Q: The target is an archaeal YggU family protein.

Target sequence: MNVKDYIANSKLRIRVTPNSNKTEIKGYDKERKVLLVCVAAPADKNKANLEVIKFFSKLLKKKVEIKTGLKNREKILLIND

Starting minibinder sequence: GEEEDEEFTEENFHKLLEIVATYVAGDEEEFRRVVKRNIKELLKSKEARELIREFAERMIKEGFKPNRARRLLRILSQ

Backbone model:
Amino acid sequence: MNVKDYIANSKLRIRVTPNSNKTEIKGYDKERKVLLVCVAAPADKNKANLEVIKFFSKLLKKKVEIKTGLKNREKILLIND
Amino acid sequence: GEEEDEEFTEENFHKLLEIVATYVAGDEEEFRRVVKRNIKELLKSKEARELIREFAERMIKEGFKPNRARRLLRILSQ
């Protein structure tokens, strides 16, 4: 899977499942148009969001922000050059 | 300070996330600038200090840019 194929207008829609053993992309939900992501962090929003930012910034080698969804499992990420 | 524990707001959490993103994907000058800009306000919150410490310690254990992590830990110890 090439994650960059799902970035549109510098944004990436994701759905997070916390409390996982490993942080990884599980797939893509075509109907909801969201990338499915397991996160190795507690359900606590602060720790899960931190893990998301670390993972995607490292994966994309670009600074990533959470544009919407700090408190929701579905999030819109903004990818900054 | 530690005697005055301010609320950890969404705005401050965004500042923390900016430090993390720049730690991971920014160059050294950018990382230092982002830390300098954001760290004083974050240090007022116990939750922010704990999150920064946990992140920095994990980066050292993973061997990922550990000098940046040591910088964060030094700031926390002041």
């Amino acid at each position: 899977m090439n994650v960059k194929d799902y970035i549109a207008n510098s944004k990436l829609r994701i759905r997070v499942t916390p409390n996982s053993n490993k942080t990884e992309i599980k797939g893509y939900d075509k109907e909801r148009k969201v990338l499915l992501v397991c996160v190795a962090a507690p359900a606590d929003k602060n720790k899960a969001n931190l893990e998301v930012i670390k993972f995607f910034s490292k994966l994309l080698k670009k600074k990533v922000e959470i544009k919407t969804g700090l408190k929701n499992r579905e999030k819109i990420l903004l990818i900054n050059d | 300070g530690e005697e005055e524990d301010e609320e950890f707001t969404e705005e401050n959490f965004h500042k923390l996330l900016e430090i993390v993103a720049t730690y991971v994907a920014g160059d050294e000058e950018e990382f230092r600038r982002v830390v300098k800009r954001n760290i004083k306000e974050l240090l007022k919150s116990k939750e922010a200090r704990e999150l920064i410490r946990e992140f920095a310690e994990r980066m050292i254990k993973e061997g990922f840019k550990p000098n940046r992590a040591r910088r964060l830990l030094r700031i926390l110890s002041q």

A: All structures here are computer models, and the effects on binding are predicted from them, not measured.

Q: What does Glu10Gly/Phe64Leu do to the binder?

A: It gives a predicted loss. Glu10, in helix 1, rests against target Leu70 and forms a salt bridge with target Lys71, while loop residue Phe64 lies against target Lys58. Neither replacement keeps a steady contact, so either could be responsible.

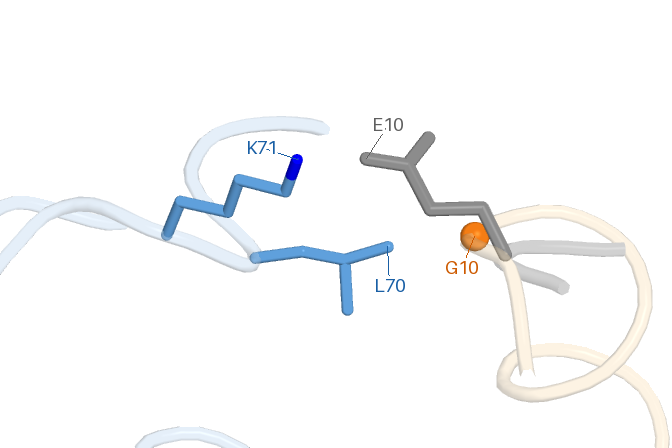
Glu10Gly near target Leu70 and Lys71, with the old side chain gray, the new one orange and target residues blue. In every panel, a dashed line is a polar contact in that particular model; the description keeps to bonds found in a majority of the models.

Q: How about Met59Asp, in helix 3?

A: Predicted affinity is much lower. Aspartate swaps methionine's packing against target Lys54 for a salt bridge, but binder Glu62 loses its own bridge to that lysine. The candidate seems to sacrifice nonpolar contact merely to relocate a charge pair.

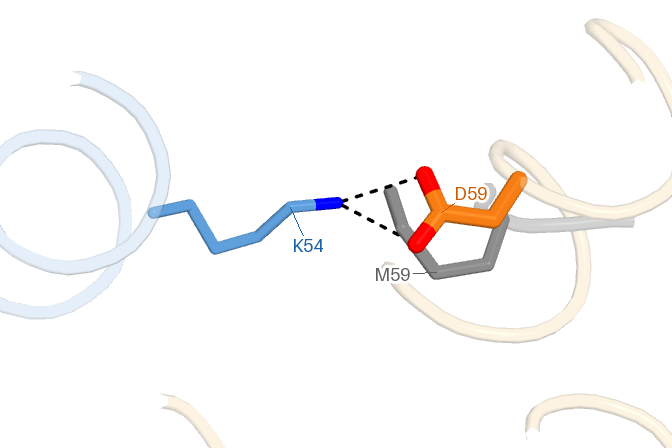
Met59Asp beside target Lys54.

Q: And Leu16Gly/Thr22Trp, both in helix 1?

A: The pair is computed to be strongly unfavorable, and the binder cannot be placed reliably. Originally Thr22 touches target Lys63, and Leu16 has no stable target contact. Glycine may destabilize the helix, or tryptophan may not fit.

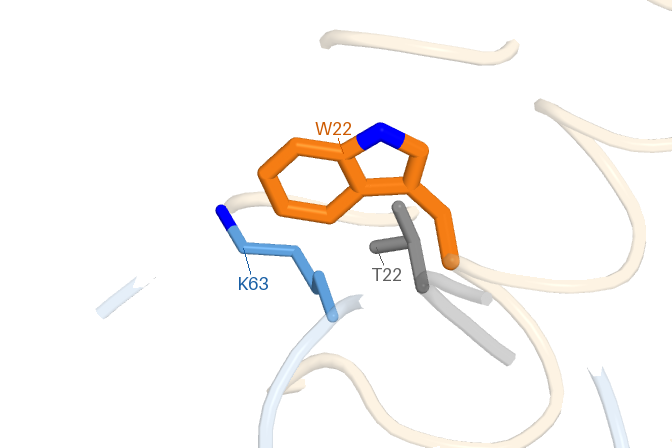
Thr22Trp near target Lys63, with the candidate laid onto the earlier design's pose.

Q: What happens with Val24Glu?

A: The modelled interaction gets weaker. Like valine, glutamate at this helix 1 position sits against target Lys54, Ser57 and Lys58, and it adds a salt bridge to Lys54. Perhaps partly burying the charge costs more than the bridge returns.

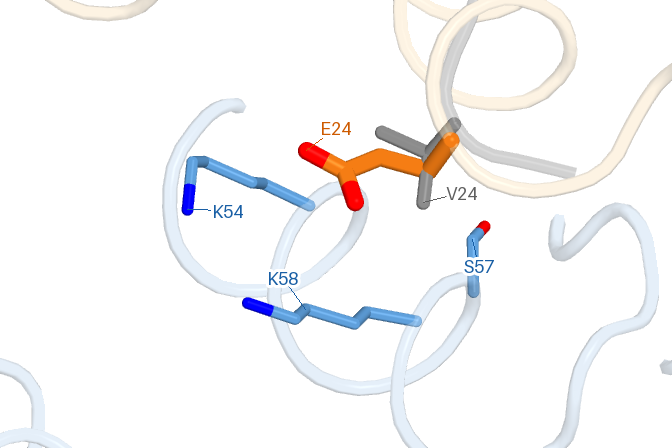
Val24Glu among target Lys54, Ser57 and Lys58.

Q: How does Leu16Met compare with the current lead?

A: It is inferior by the score. Methionine reaches target Leu50, whereas leucine has no consistent partner on the target, so the contacts do not explain the result.

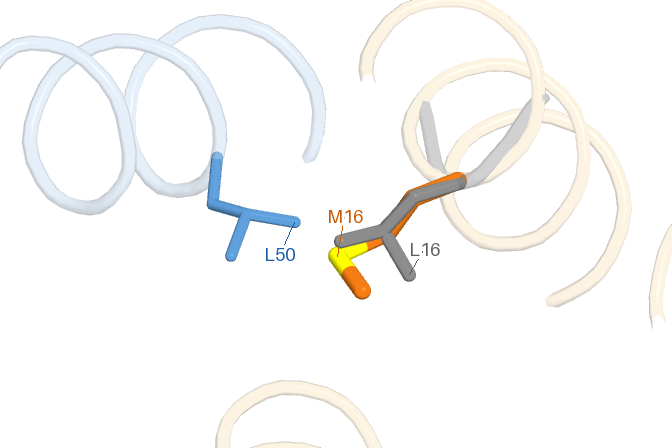
Leu16Met next to target Leu50.

Q: What about Ala25Leu/Glu62His?

A: There is a large predicted loss, with no dependable binding arrangement. In the current lead, Ala25 in helix 1 nestles against target Lys62 and Lys63, and Glu62 in helix 3 pairs with target Lys54. Crowding by leucine or removal of the negative charge could contribute.

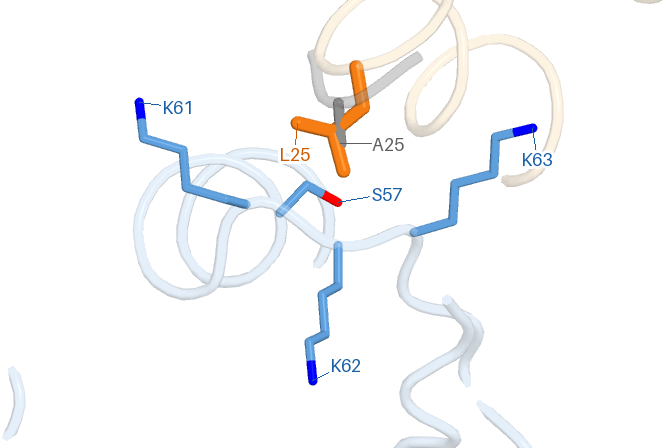
Ala25Leu with target Ser57, Lys61, Lys62 and Lys63.

Q: What does Phe64Glu do?

A: It brings a predicted gain and becomes the current lead. Where phenylalanine only leans on target Lys58, glutamate forms a salt bridge. A loop can probably keep the carboxylate hydrated while it pairs with the lysine.

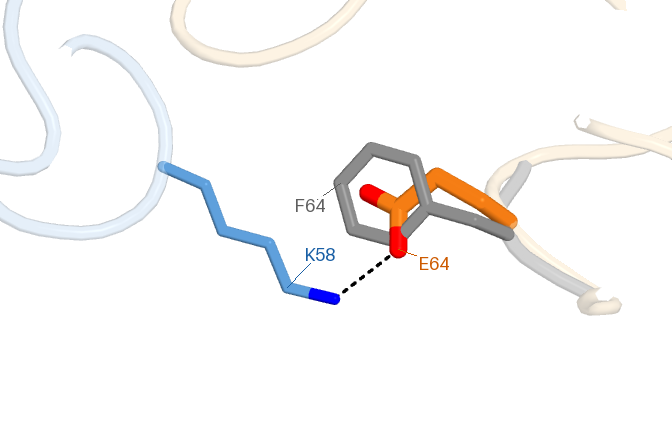
Phe64Glu beside target Lys58.

Q: And adding Ala21Val?

A: The modelled interaction gets much weaker. This helix 1 position still touches target Lys63, but binder Ala25 and Glu30 stop packing against that lysine, and binder Val20 leaves target Ile53. The branched side chain may wedge the surfaces apart.

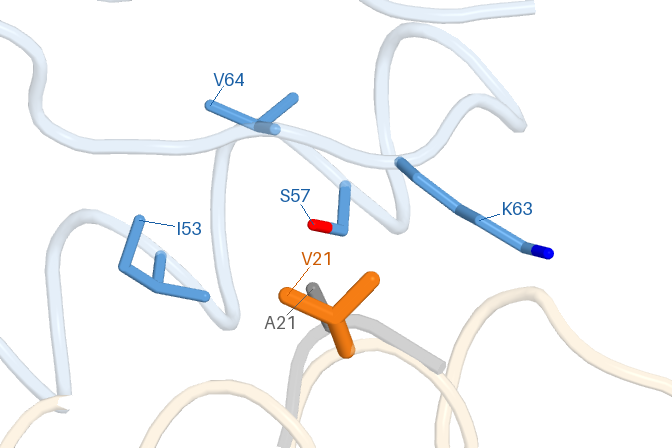
Ala21Val with target Ile53, Ser57, Lys63 and Val64.

Q: How does Phe13Tyr/Val24Thr fare?

A: It is far inferior by the score. Tyrosine, in helix 1, keeps phenylalanine's contacts with target Asn46, Asn49 and Leu70, adding hydrogen bonds to target Asn49 and the backbone of target Lys45 and Asn46. Threonine retains valine's contacts with target Ser57 and Lys58. Burying either new hydroxyl may be costly, and binder Phe55 also loses target Leu50.

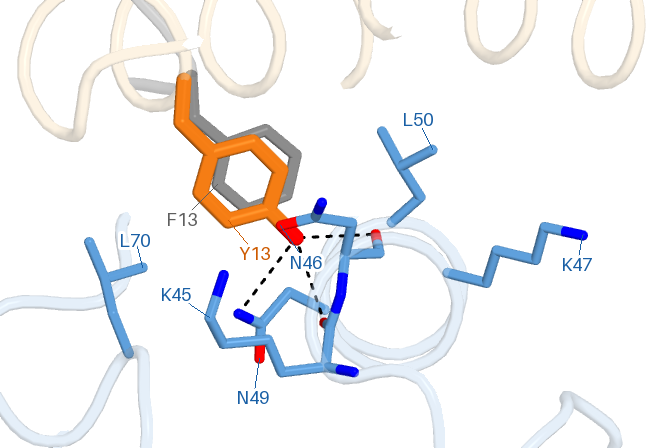
Phe13Tyr near target Lys45, Asn46, Asn49 and Leu70.

Q: What follows from Glu30Val/Leu51Lys?

A: Predicted affinity is sharply lower, and the binder's placement becomes uncertain. Glu30, in helix 2, forms a salt bridge with target Lys63 that valine cannot make. Leu51, in helix 3, rests on target Asn46, and a lysine there might be repelled by nearby target Lys47. Their effects cannot be separated.

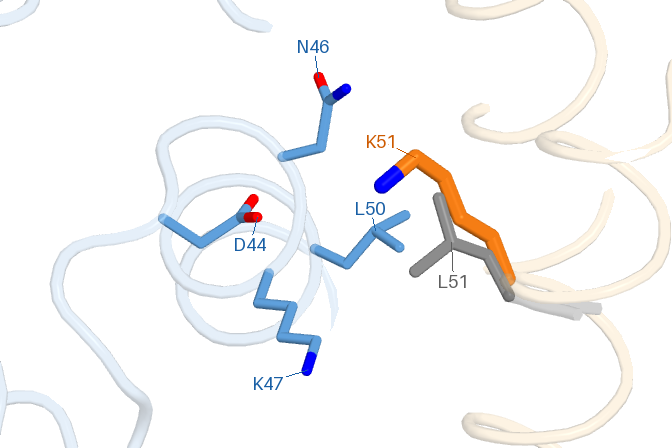
Leu51Lys with target Asp44, Asn46, Lys47 and Leu50.

Q: And Phe8Asn/Leu51Ala?

A: This candidate is computed to be very unfavorable. Loop residue Phe8 only grazes target Asn46, while Leu51 sits against it, and neither replacement holds a target contact. Lost nonpolar bulk at either position is a plausible cause.

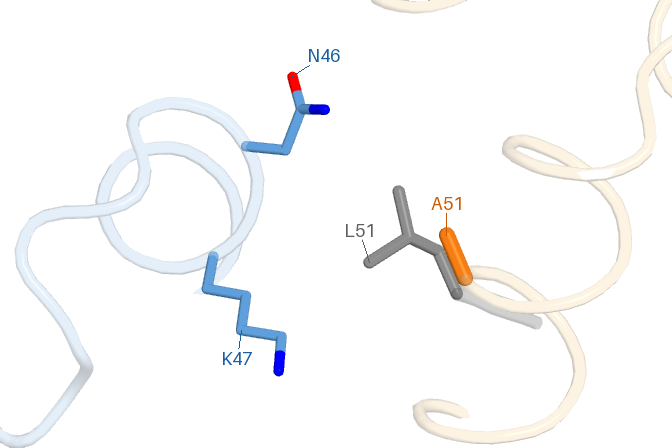
Leu51Ala near target Asn46 and Lys47.

Q: What is the effect of Glu62Gln?

A: Predicted affinity is about the same, so the current lead stays. The salt bridge to target Lys54 dwindles to a glancing contact, suggesting that this charge pair contributes little.

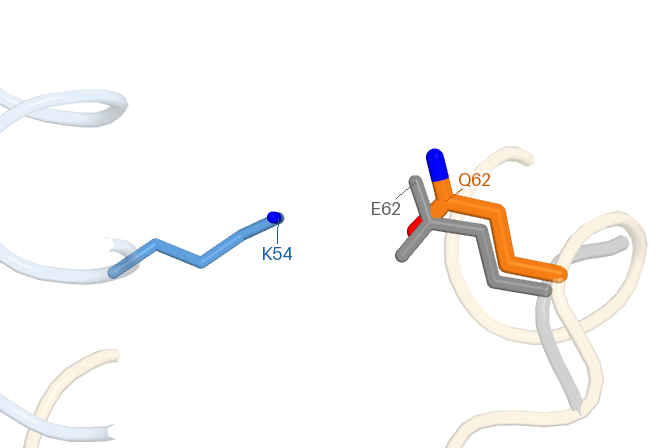
Glu62Gln beside target Lys54.

Q: How about Ala21Asp?

A: The predicted loss is large. Aspartate keeps alanine's contact with target Lys63 and hydrogen-bonds to target Ser57 and the backbone of target Val64. However, binder Ala25 and Glu30 again lose their packing against Lys63. As with valine, there seems to be too little room.

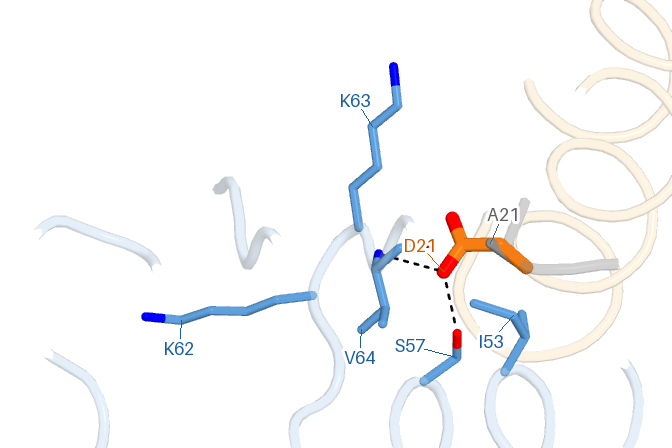
Ala21Asp with target Ile53, Ser57, Lys62, Lys63 and Val64.

Q: What does Ala25Met/Arg58Lys give?

A: The modelled interaction becomes far weaker. Methionine meets target Lys61 and Lys62, where alanine meets Lys62 and Lys63. In helix 3, the new lysine preserves arginine's salt bridge to target Glu51 and its closeness to the like-charged target Lys54. That points toward bulk at position 25, though neither change is isolated.

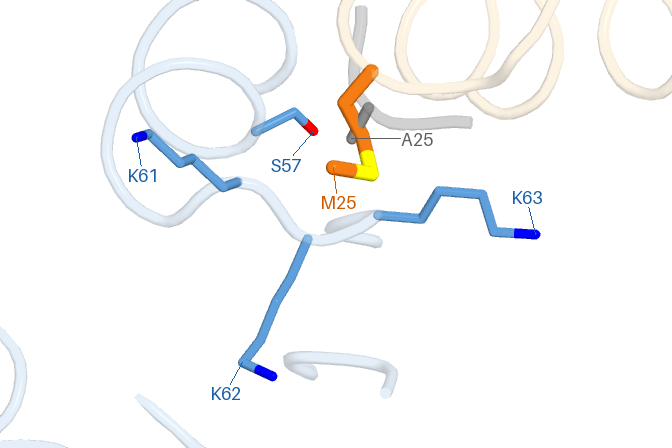
Ala25Met among target Ser57, Lys61, Lys62 and Lys63.

Q: And His14Arg/Glu47Arg?

A: Predicted affinity is higher, and this candidate becomes the current lead. Arg14, in helix 1, keeps histidine's contact with target Leu70 and adds hydrogen bonds to the backbone of target Ile66 and Lys67. Arg47, in helix 3, keeps glutamate's hydrogen bond to target Asn46, and its reversed charge allows a salt bridge with target Asp44. Either or both may account for the gain.

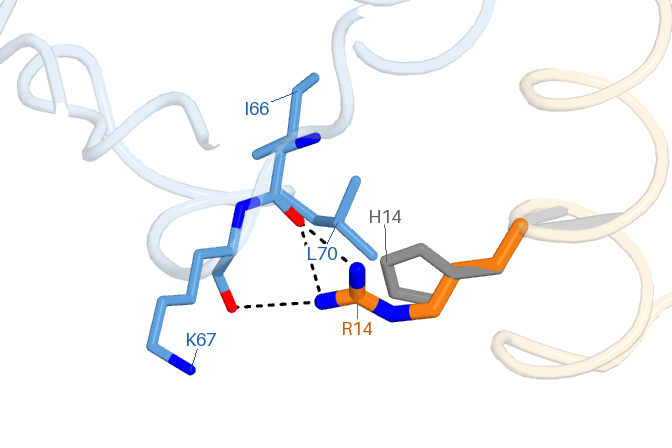
His14Arg near target Ile66, Lys67 and Leu70.

Q: What happens with Glu62Asn?

A: It is computed to be roughly neutral and is not kept. Asparagine lets go of target Lys54, but binder Glu64 picks up a salt bridge to that lysine, possibly compensating.

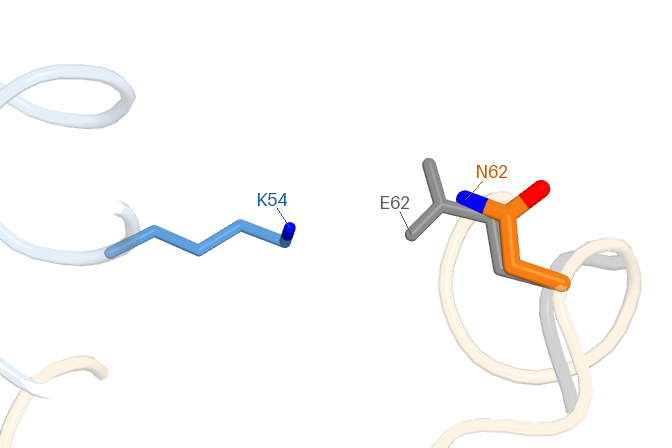
Glu62Asn near target Lys54.

Q: Which design is best overall?

A: The one carrying His14Arg/Glu47Arg/Phe64Glu, which has a confidently modelled interface and higher predicted affinity than the start.

Its sequence: GEEEDEEFTEENFRKLLEIVATYVAGDEEEFRRVVKRNIKELLKSKRARELIREFAERMIKEGEKPNRARRLLRILSQ

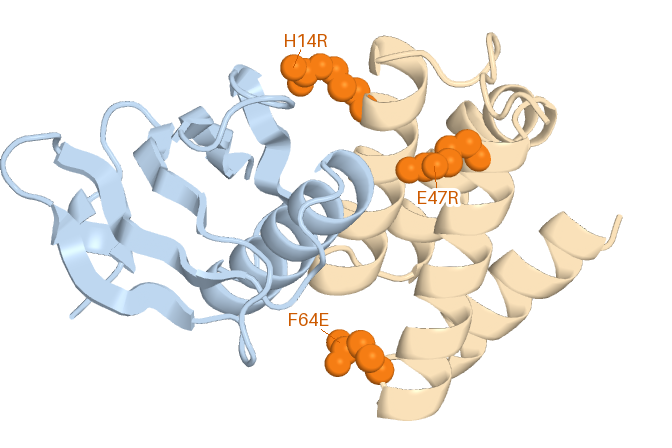
The whole final complex, with the target pale blue, the binder pale orange and the side chains from His14Arg/Glu47Arg/Phe64Glu as orange spheres.

Q: What does this target want from a binder?

A: The predictions favor a snug, largely nonpolar center. Binder Phe13, Leu17, Val20 and Val24 follow the target helix from Asn46 to Lys58, supported by binder Leu51, Phe55 and Met59. Alanine is preferred at binder position 21, and probably 25, where the surfaces come close around target Lys63.

Around that center, they favor complementary charges: glutamate at binder position 64 for target Lys58 and, as a pair, arginines at 14 and 47 for the target's backbone and Asp44. Binder Glu30, Glu54 and Arg58 also pair with target Lys63, Lys47 and Glu51, respectively, though their individual worth is unknown. Binder position 62 tolerates neutral amides.

The predictions argue against enlarging those alanines, stripping away nonpolar bulk, or putting acidic side chains at binder positions 21, 24 and 59. At those positions, predicted affinity falls even when a new hydrogen bond or salt bridge forms.